Q: Which surface of the target does the binder cover? The target is a putative Se/S carrier protein-like domain-containing protein from Eubacteriales.

Target sequence: MKNYILFPSYNEGLRLSSLLNEEGIKHTIAPTPRQLSTCCGMSIIYKDEDEDKIKKIVEDYKIGVIGFYTV

Starting binder, an 88-residue miniprotein: QNLLPFSVKEAKEFFSQIFEYAEEEMQDDDYDEEEYVDFLLELAKEIMGDDMDDPDFKEIMRFFKKKFDSFGIDSAKFFKKLLKEKKQ

Backbone model:
């Protein structure tokens, strides 16, 4: 199972990736899972241990996300 | 010309992370090289546009070729699809 963050646009996904890099949070930019194909084709994969920190960054910087999904 | 805030350097850094994903995913039974190639093509078009004559675009494509070769991915397939969509 992998943890995905989905975005309404590539721009929002790229914004979060840049912030995660600045914070030293490992993440992977990947194709959106086929099961979740109703949004843009970019997603971010992250580790369970970083979820709370990532959610705080999303809130603090007002990053547009569709949601956090585990599949 | 480009409406996105991406320079060639920023684009290379961005795609480097994506190629790290490919390296990790090649160990997974679900890895599909064709799907990954299609994803990269779509993403490159979203970030850089599809102006094949743009020197910055050409430099990014050269960067892709180096990465594909280092991973053993068939780079000819990627560029054939890219050229086909740009048809001139």

A: It covers a helix carrying the target's Tyr10 and Leu14, and the neighbouring strand from Thr28 to Pro31. All structures and binding effects here are computational predictions, with no experimental measurement behind them. Each step is compared with the reference, the best design so far.

Q: Is binding diminished with methionine in place of the binder's Phe14, in helix 1, and aspartate in place of Glu46, in helix 2?

A: No, predicted binding is about the same, and the reference stays. The pose shifts, and position 14 trades the target's Leu14 for Ile29, perhaps one hydrophobic contact compensating for another. Asp46 still touches the target's Tyr10.

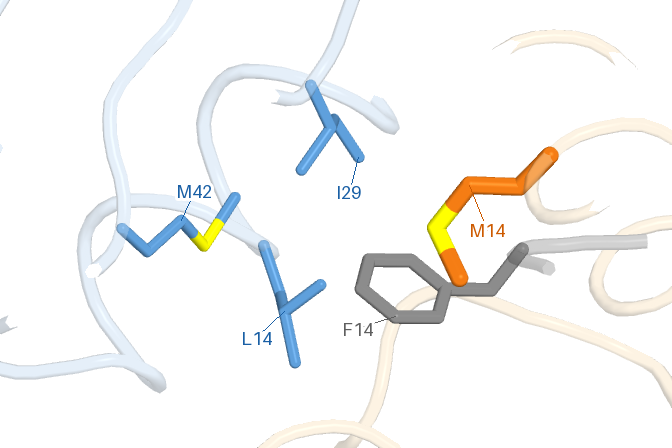
Methionine in place of Phe14 near the target's Leu14, Ile29 and Met42, with the old side chain gray, the new one orange and target residues blue. The close-ups each come from a single predicted structure, whose polar contacts are dashed; some don't hold up in repeat predictions, and the text doesn't count them.

Q: With glutamine in place of loop residue Leu4 and alanine in place of Glu46, do we lose affinity?

A: No, we gain it in the prediction, and this becomes the reference. Position 4 has no lasting contact either way. Ala46 still meets the target's Tyr10, possibly suiting the ring better than a charged group. The binder's Leu3 also reaches the target's Leu14, and its Glu35 forms a salt bridge with Arg34.

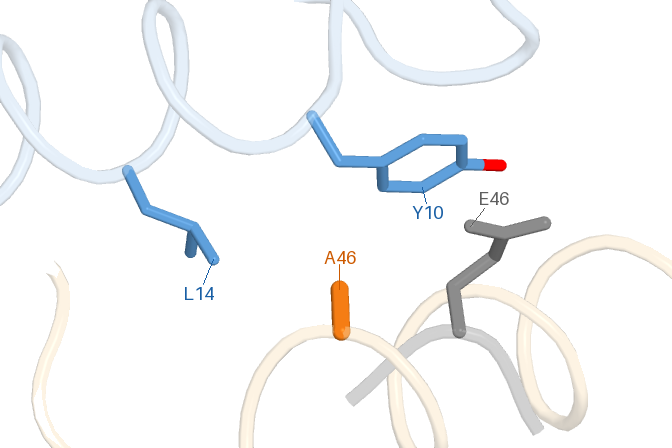
Alanine in place of Glu46, with the target's Tyr10 and Leu14.

Q: Does it reduce binding to put leucine in place of Phe15 and asparagine in place of Gln17 in helix 1, with methionine in place of Glu42 and valine in place of Leu43 in helix 2?

A: No, it increases predicted binding, and all four mutations carry forward. Gln17 had no steady partner, but Asn17 hydrogen-bonds to the target's backbone at His27 and Ile29. Met42 offers the target's Tyr10 a nonpolar neighbour, while Val43 keeps that tyrosine and lets go of Leu14. Leu15 stays off the interface. The credit cannot be divided.

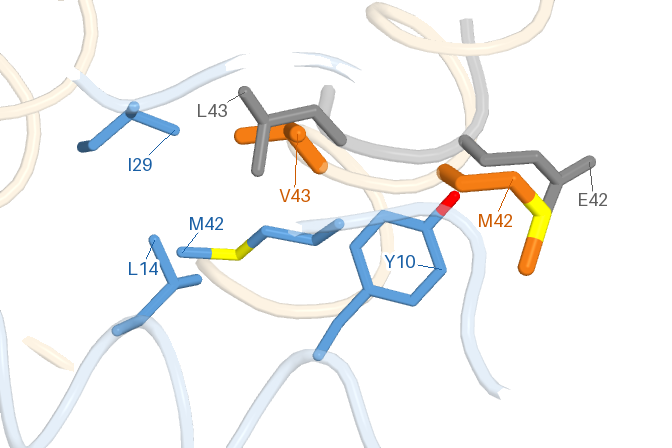
Valine in place of Leu43 and methionine in place of Glu42, with the target's Tyr10, Leu14, Ile29 and Met42.

Q: Is binding diminished by glutamine in place of both Glu10 and Glu13, in helix 1?

A: No, it is predicted to be enhanced, giving a new reference. Glu10 hydrogen-bonded to the target's Ser18 but lay near the like-charged Glu22. Gln10 only grazes Ser18, yet probably relieves that repulsion. Gln13 settles against the target's Asn21, and the binder's Asn17 swaps its backbone bonds for bonds to Ser17, Asn21 and His27.

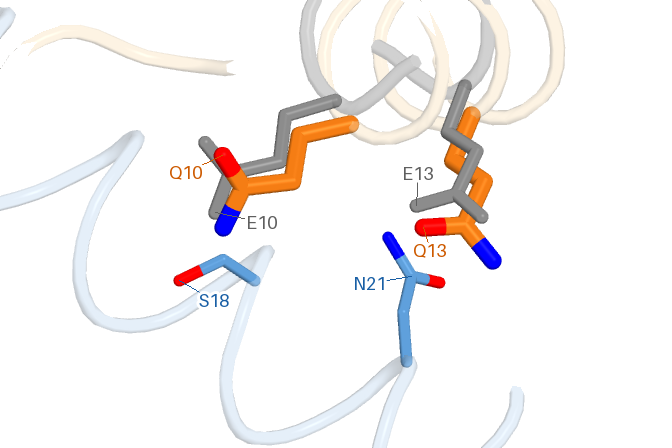
Glutamine in place of Glu10 and Glu13, with the target's Ser18 and Asn21.

Q: With threonine in place of Tyr21 in helix 1 and leucine in place of Phe71 in helix 3, do we lose affinity?

A: No, predicted affinity rises, and both mutations enter the reference. Thr21 keeps the tyrosine's contact with the target's Thr28, while position 71 remains away from the interface. The binder's Asn17 recovers its backbone bonds, so a smaller side chain may let the helix sit better along the strand.

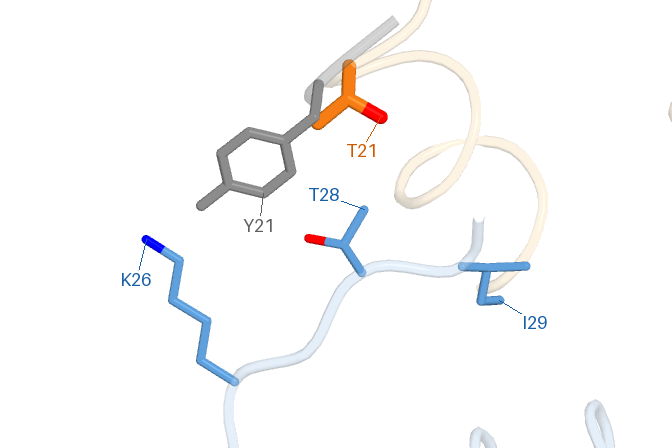
Threonine in place of Tyr21, with the target's Lys26, Thr28 and Ile29.

Q: Does tyrosine in place of Thr21, with histidine in place of Phe39 in helix 2, reduce binding?

A: Yes, the predicted reduction is large, so the reference stands. Tyr21 spreads beyond the target's Thr28 to Ala30, Pro31 and Ile45. His39 keeps Pro31 and Met42 but gives up the phenylalanine's contacts with Tyr10, Ala30 and Gly41. Either mutation could be responsible.

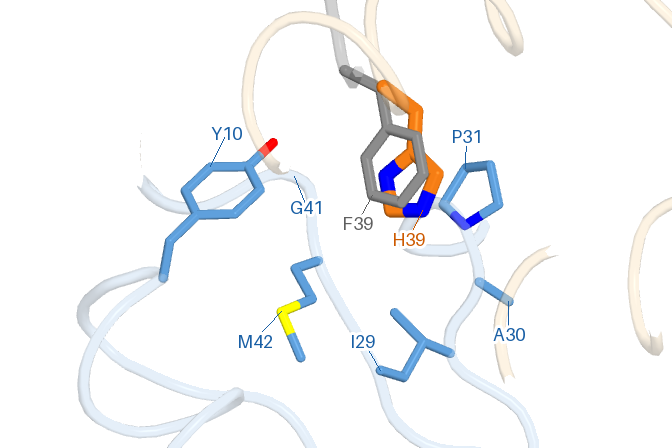
Histidine in place of Phe39, with the target's Tyr10, Ile29, Ala30, Pro31, Gly41 and Met42.

Q: Is binding diminished with aspartate in place of Glu24 in helix 1 and tyrosine in place of Met42?

A: No, it is essentially undiminished in the model, and the reference is unchanged. The shorter Asp24 loses the salt bridge to the target's Lys2, while Tyr42 lies against Tyr10 as methionine did. The bridge may matter little, or the two effects may cancel.

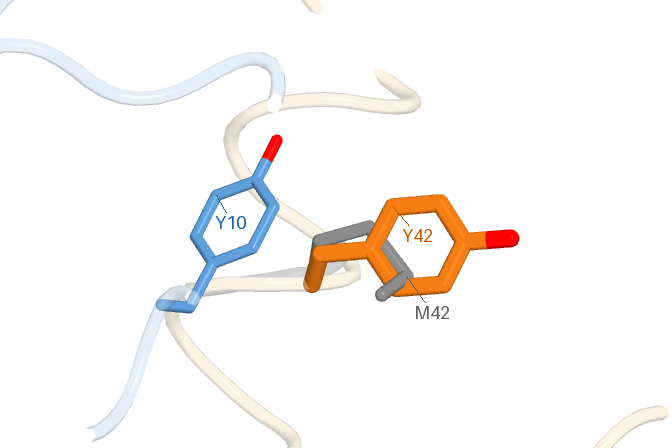
Tyrosine in place of Met42, beside the target's Tyr10.

Q: With proline in place of the binder's loop residue Gly49, do we lose affinity?

A: No, we are predicted to gain it, and Pro49 joins the reference. The contacts do not explain why: neither residue engages the target, and the binder's Ala46 even leaves Tyr10. Proline restricts the backbone, so it may steady the loop after helix 2.

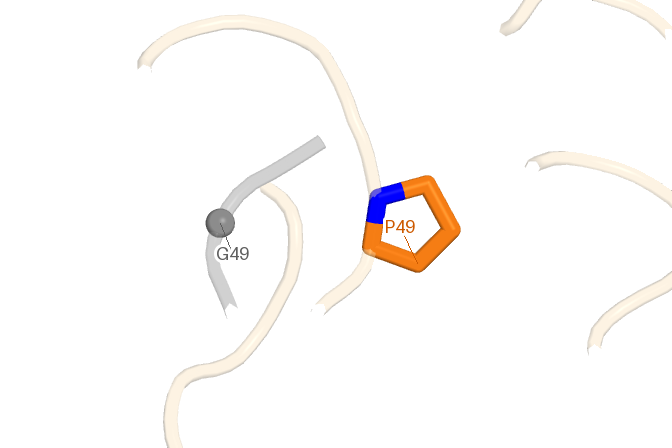
Proline in place of Gly49, with the old binder laid onto the new pose and no target residue close enough to draw.

Q: Does it reduce binding to put threonine in place of Asn17 and, in helix 2, glutamine in place of Met42, alanine in place of Val43 and valine in place of Ile47?

A: Yes, sharply in the prediction, and none is kept. Thr17 touches the target's His27 and Ile29 without asparagine's backbone bonds. Gln42 stays on the target's Tyr10, but Ala43 hardly reaches it. Val47 sits closer against Leu14. Lost hydrogen bonds and thinner nonpolar cover are both plausible causes.

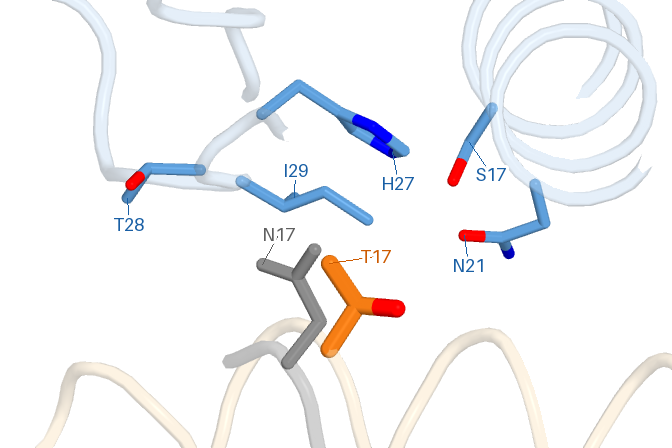
Threonine in place of Asn17, with the target's Ser17, Asn21, His27, Thr28 and Ile29.

Q: Is binding diminished by tyrosine in place of Thr21 on its own?

A: Yes, predicted binding is greatly diminished, and Thr21 stays. The ring adds the target's Ala30 and Pro31 to the Thr28 contact, but the binder's Asn17 loses its backbone bonds and its Phe6 leaves Arg15. The bulk seems to disturb the surrounding fit, so touching more of the target need not help.

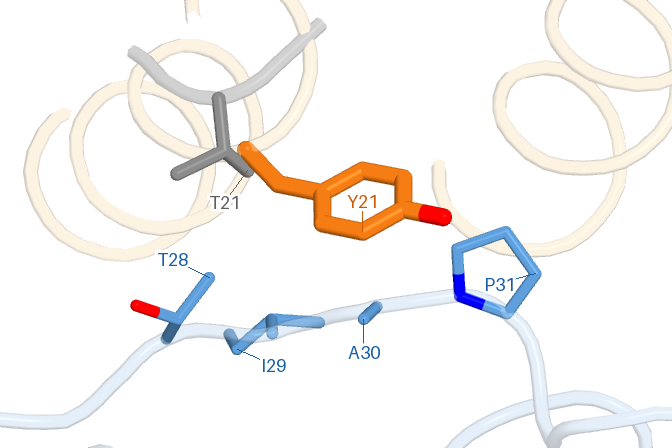
Tyrosine in place of Thr21, with the target's Thr28, Ile29, Ala30 and Pro31.

Q: With glycine in place of Asn17 and, in helix 2, glutamine in place of Tyr36, valine in place of Met42 and methionine in place of Val43, do we lose affinity?

A: Yes, predicted affinity falls steeply, and the reference holds. The variant cannot be placed reliably, so its contacts are unknown. Glycine has no side chain to bond with the target's strand and tends to weaken helices. The other mutations alter residues that covered the target's Pro31 and Tyr10.

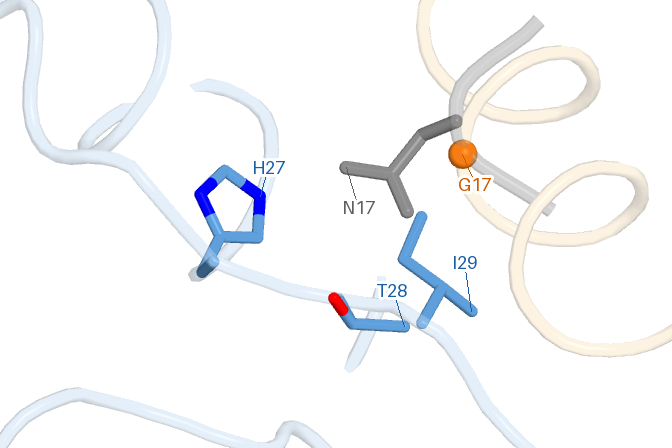
Glycine in place of Asn17, with the variant laid onto the earlier pose beside the target's His27, Thr28 and Ile29.

Q: Does it reduce binding to combine isoleucine in place of Phe14, tyrosine in place of Thr21, proline in place of loop residue Asp29 and glutamate in place of Met42?

A: Yes, it reduces modelled binding, and the set is dropped. Ile14 keeps the target's Leu14 and Ile29 but misses Ser17 and Ser18. Tyr21 now hydrogen-bonds to the target's Lys26, Glu42 puts a charge against Tyr10, and position 29 still has no partner. The binder's Asn17 again loses its backbone bonds, though why the decline is milder than with Tyr21 alone is unclear.

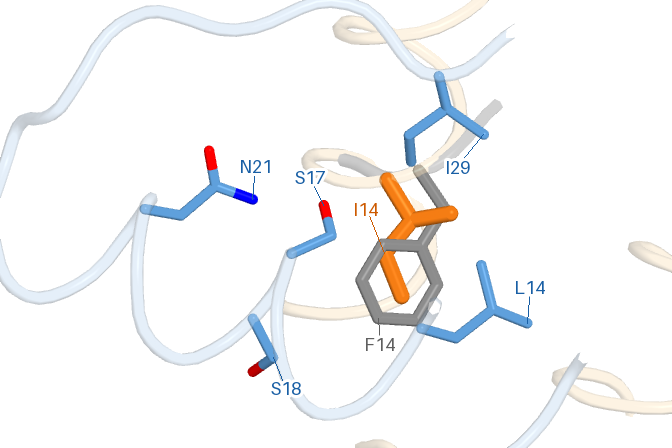
Isoleucine in place of Phe14, with the target's Leu14, Ser17, Ser18, Asn21 and Ile29.

Q: Is binding diminished with asparagine in place of loop residue Pro5, isoleucine in place of Phe14, tyrosine in place of Thr21 and glutamate in place of Ala76 in helix 4?

A: Yes, greatly diminished by prediction, leaving the reference as it is. Asn5 loses proline's faint touch on the target's Asn11, Ile14 retains only Leu14, and position 76 stays out of contact. Tyr21 again extends over the target's Ala30 and Pro31, and could account for a decline this size by itself.

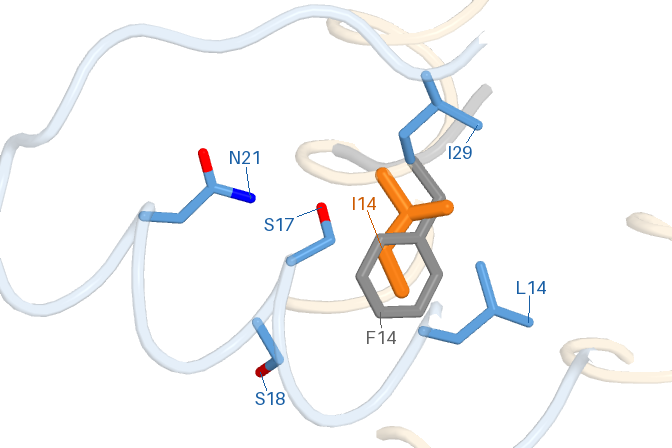
Isoleucine in place of Phe14, near the target's Leu14, Ser17, Ser18, Asn21 and Ile29.

Q: With isoleucine in place of Phe14 and valine in place of Ile18, also in helix 1, do we lose affinity?

A: Yes, computed affinity falls, and neither is adopted. Val18 still meets the target's Ile29, but Ile14 touches only Leu14, and the binder's Asn17 loses its backbone bonds. The smaller pair probably underfills the space between the target's helix and strand.

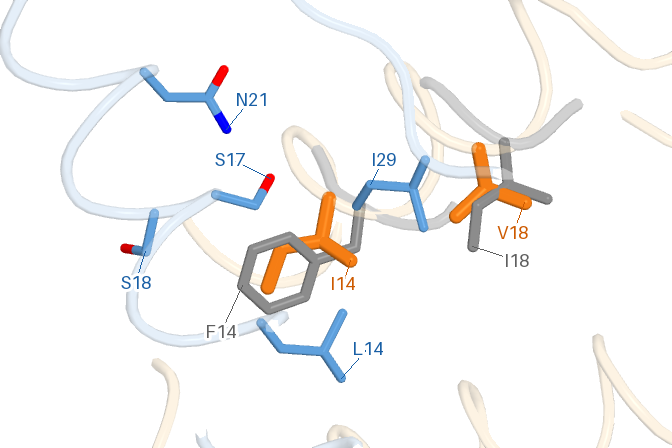
Isoleucine in place of Phe14 and valine in place of Ile18, with the target's Leu14, Ser17, Ser18, Asn21 and Ile29.

Q: Does isoleucine in place of Phe14, with histidine in place of Phe39, reduce binding?

A: Yes, the model shows a large reduction, so both phenylalanines stay. Ile14 again holds only the target's Leu14. His39 keeps phenylalanine's partners and adds a hydrogen bond to the target's Tyr10, but the binder's Asn17 comes off the strand backbone. The new bond apparently cannot compensate.

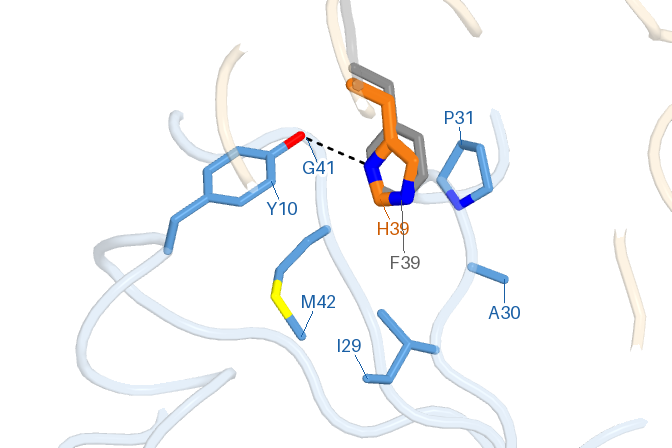
Histidine in place of Phe39, near the target's Tyr10, Ile29, Ala30, Pro31, Gly41 and Met42.

Q: Is binding diminished with glutamate in place of loop residue Phe6, asparagine in place of Glu24, leucine in place of Glu25 in helix 1 and valine in place of Glu35 in helix 2?

A: Yes, predicted binding is much diminished, and the reference remains. No trustworthy arrangement emerges. The mutations remove a ring from the target's Leu14 and Arg15, remove the charges paired with Lys2 and Arg34, and change a neighbour of Pro31. Their separate effects are unknown.

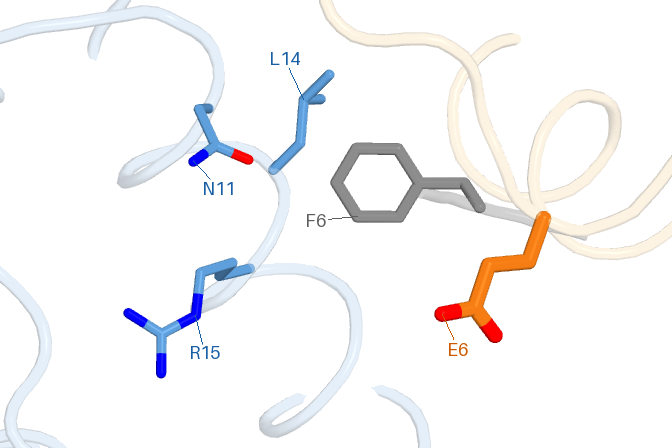
Glutamate in place of Phe6, with the target's Asn11, Leu14 and Arg15.

Q: With valine in place of Ile18 and histidine in place of Phe39, do we lose affinity?

A: Yes, we are predicted to lose a great deal, and neither carries forward. The binding position is too uncertain to read contacts from. The original residues covered the target's Ile29 and the patch around Pro31, so the pair may weaken adjoining hydrophobic supports.

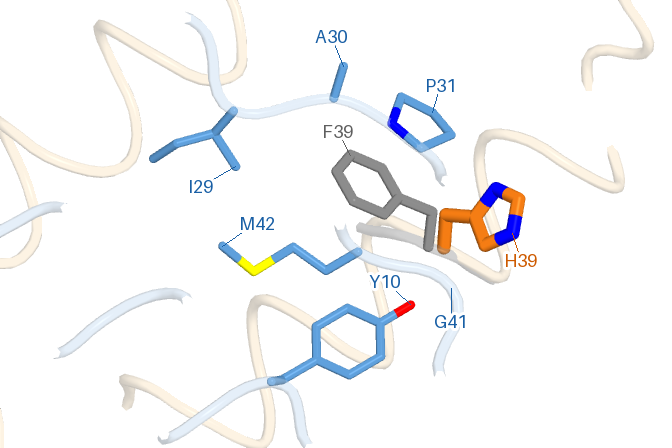
Histidine in place of Phe39, with the variant laid onto the earlier pose beside the target's Tyr10, Ile29, Ala30, Pro31, Gly41 and Met42.

Q: Does histidine in place of Phe39 reduce binding on its own?

A: Yes, it greatly reduces predicted binding, and Phe39 stays. His39 hydrogen-bonds to the target's Tyr10 and keeps Pro31 and Met42, but loses its packing against Tyr10 and Ala30. The binder's Asn17 also loses its backbone bonds. Every His39 variant fares badly, suggesting that this nonpolar patch suits a polar ring poorly.

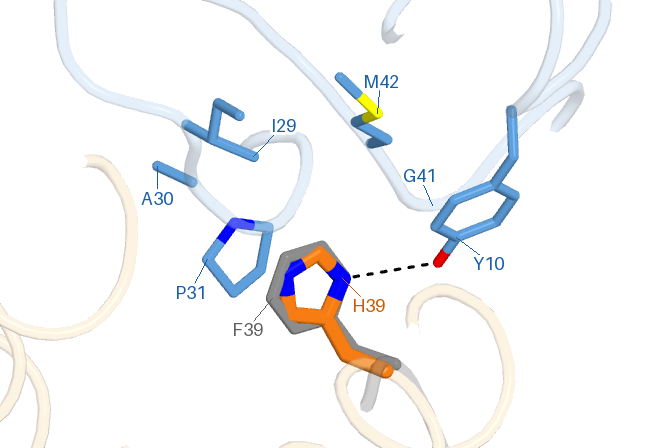
Histidine in place of Phe39, among the target's Tyr10, Ile29, Ala30, Pro31, Gly41 and Met42.

Q: Which design is best overall?

A: The reference from step 8, which is predicted to bind far better than the start, with a confidently modelled interface. It carries Gln4, Gln10, Gln13, Leu15, Asn17, Thr21, Met42, Val43, Ala46, Pro49 and Leu71.

Its sequence is: QNLQPFSVKQAKQFLSNIFETAEEEMQDDDYDEEEYVDFLLMVAKAIMPDDMDDPDFKEIMRFFKKKFDSLGIDSAKFFKKLLKEKKQ

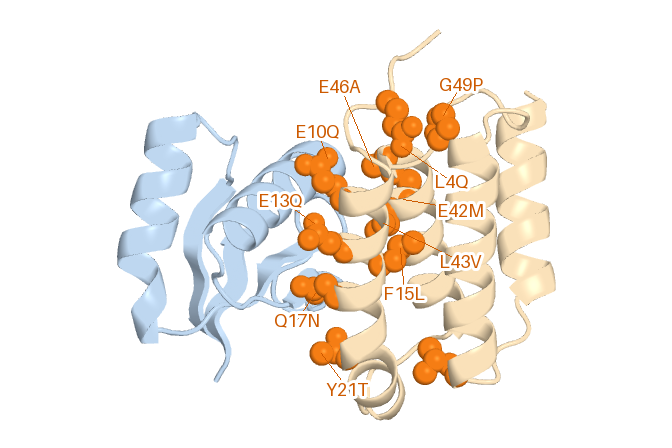
The whole final complex, with the target pale blue, the binder pale orange and side chains that differ from the start as orange spheres.

Q: What does this target want from a binder?

A: The predictions favor a hydrophobic centre: the binder's Phe39 against the target's Tyr10, Ala30, Pro31 and Met42, its Phe14 spanning Leu14 and Ile29, and its Ile18 on Ile29. The binder's Met42 and Val43 cover Tyr10, its Phe6 covers Leu14 and Arg15, and its Tyr36 covers Pro31. Along the target's strand, they favor Asn17 bonding to the backbone and a small Thr21 beside it. At the rim, the binder's Glu35 and Glu24 pair with Arg34 and Lys2, though the latter bridge may be dispensable.

Single mutations give the firmest predicted guidance: keep proline at binder position 49, and avoid tyrosine at 21 and histidine at 39. Combined mutations suggest, less certainly, keeping acid away from the target's Glu22, not replacing Asn17, and not shrinking positions 14 and 18 together.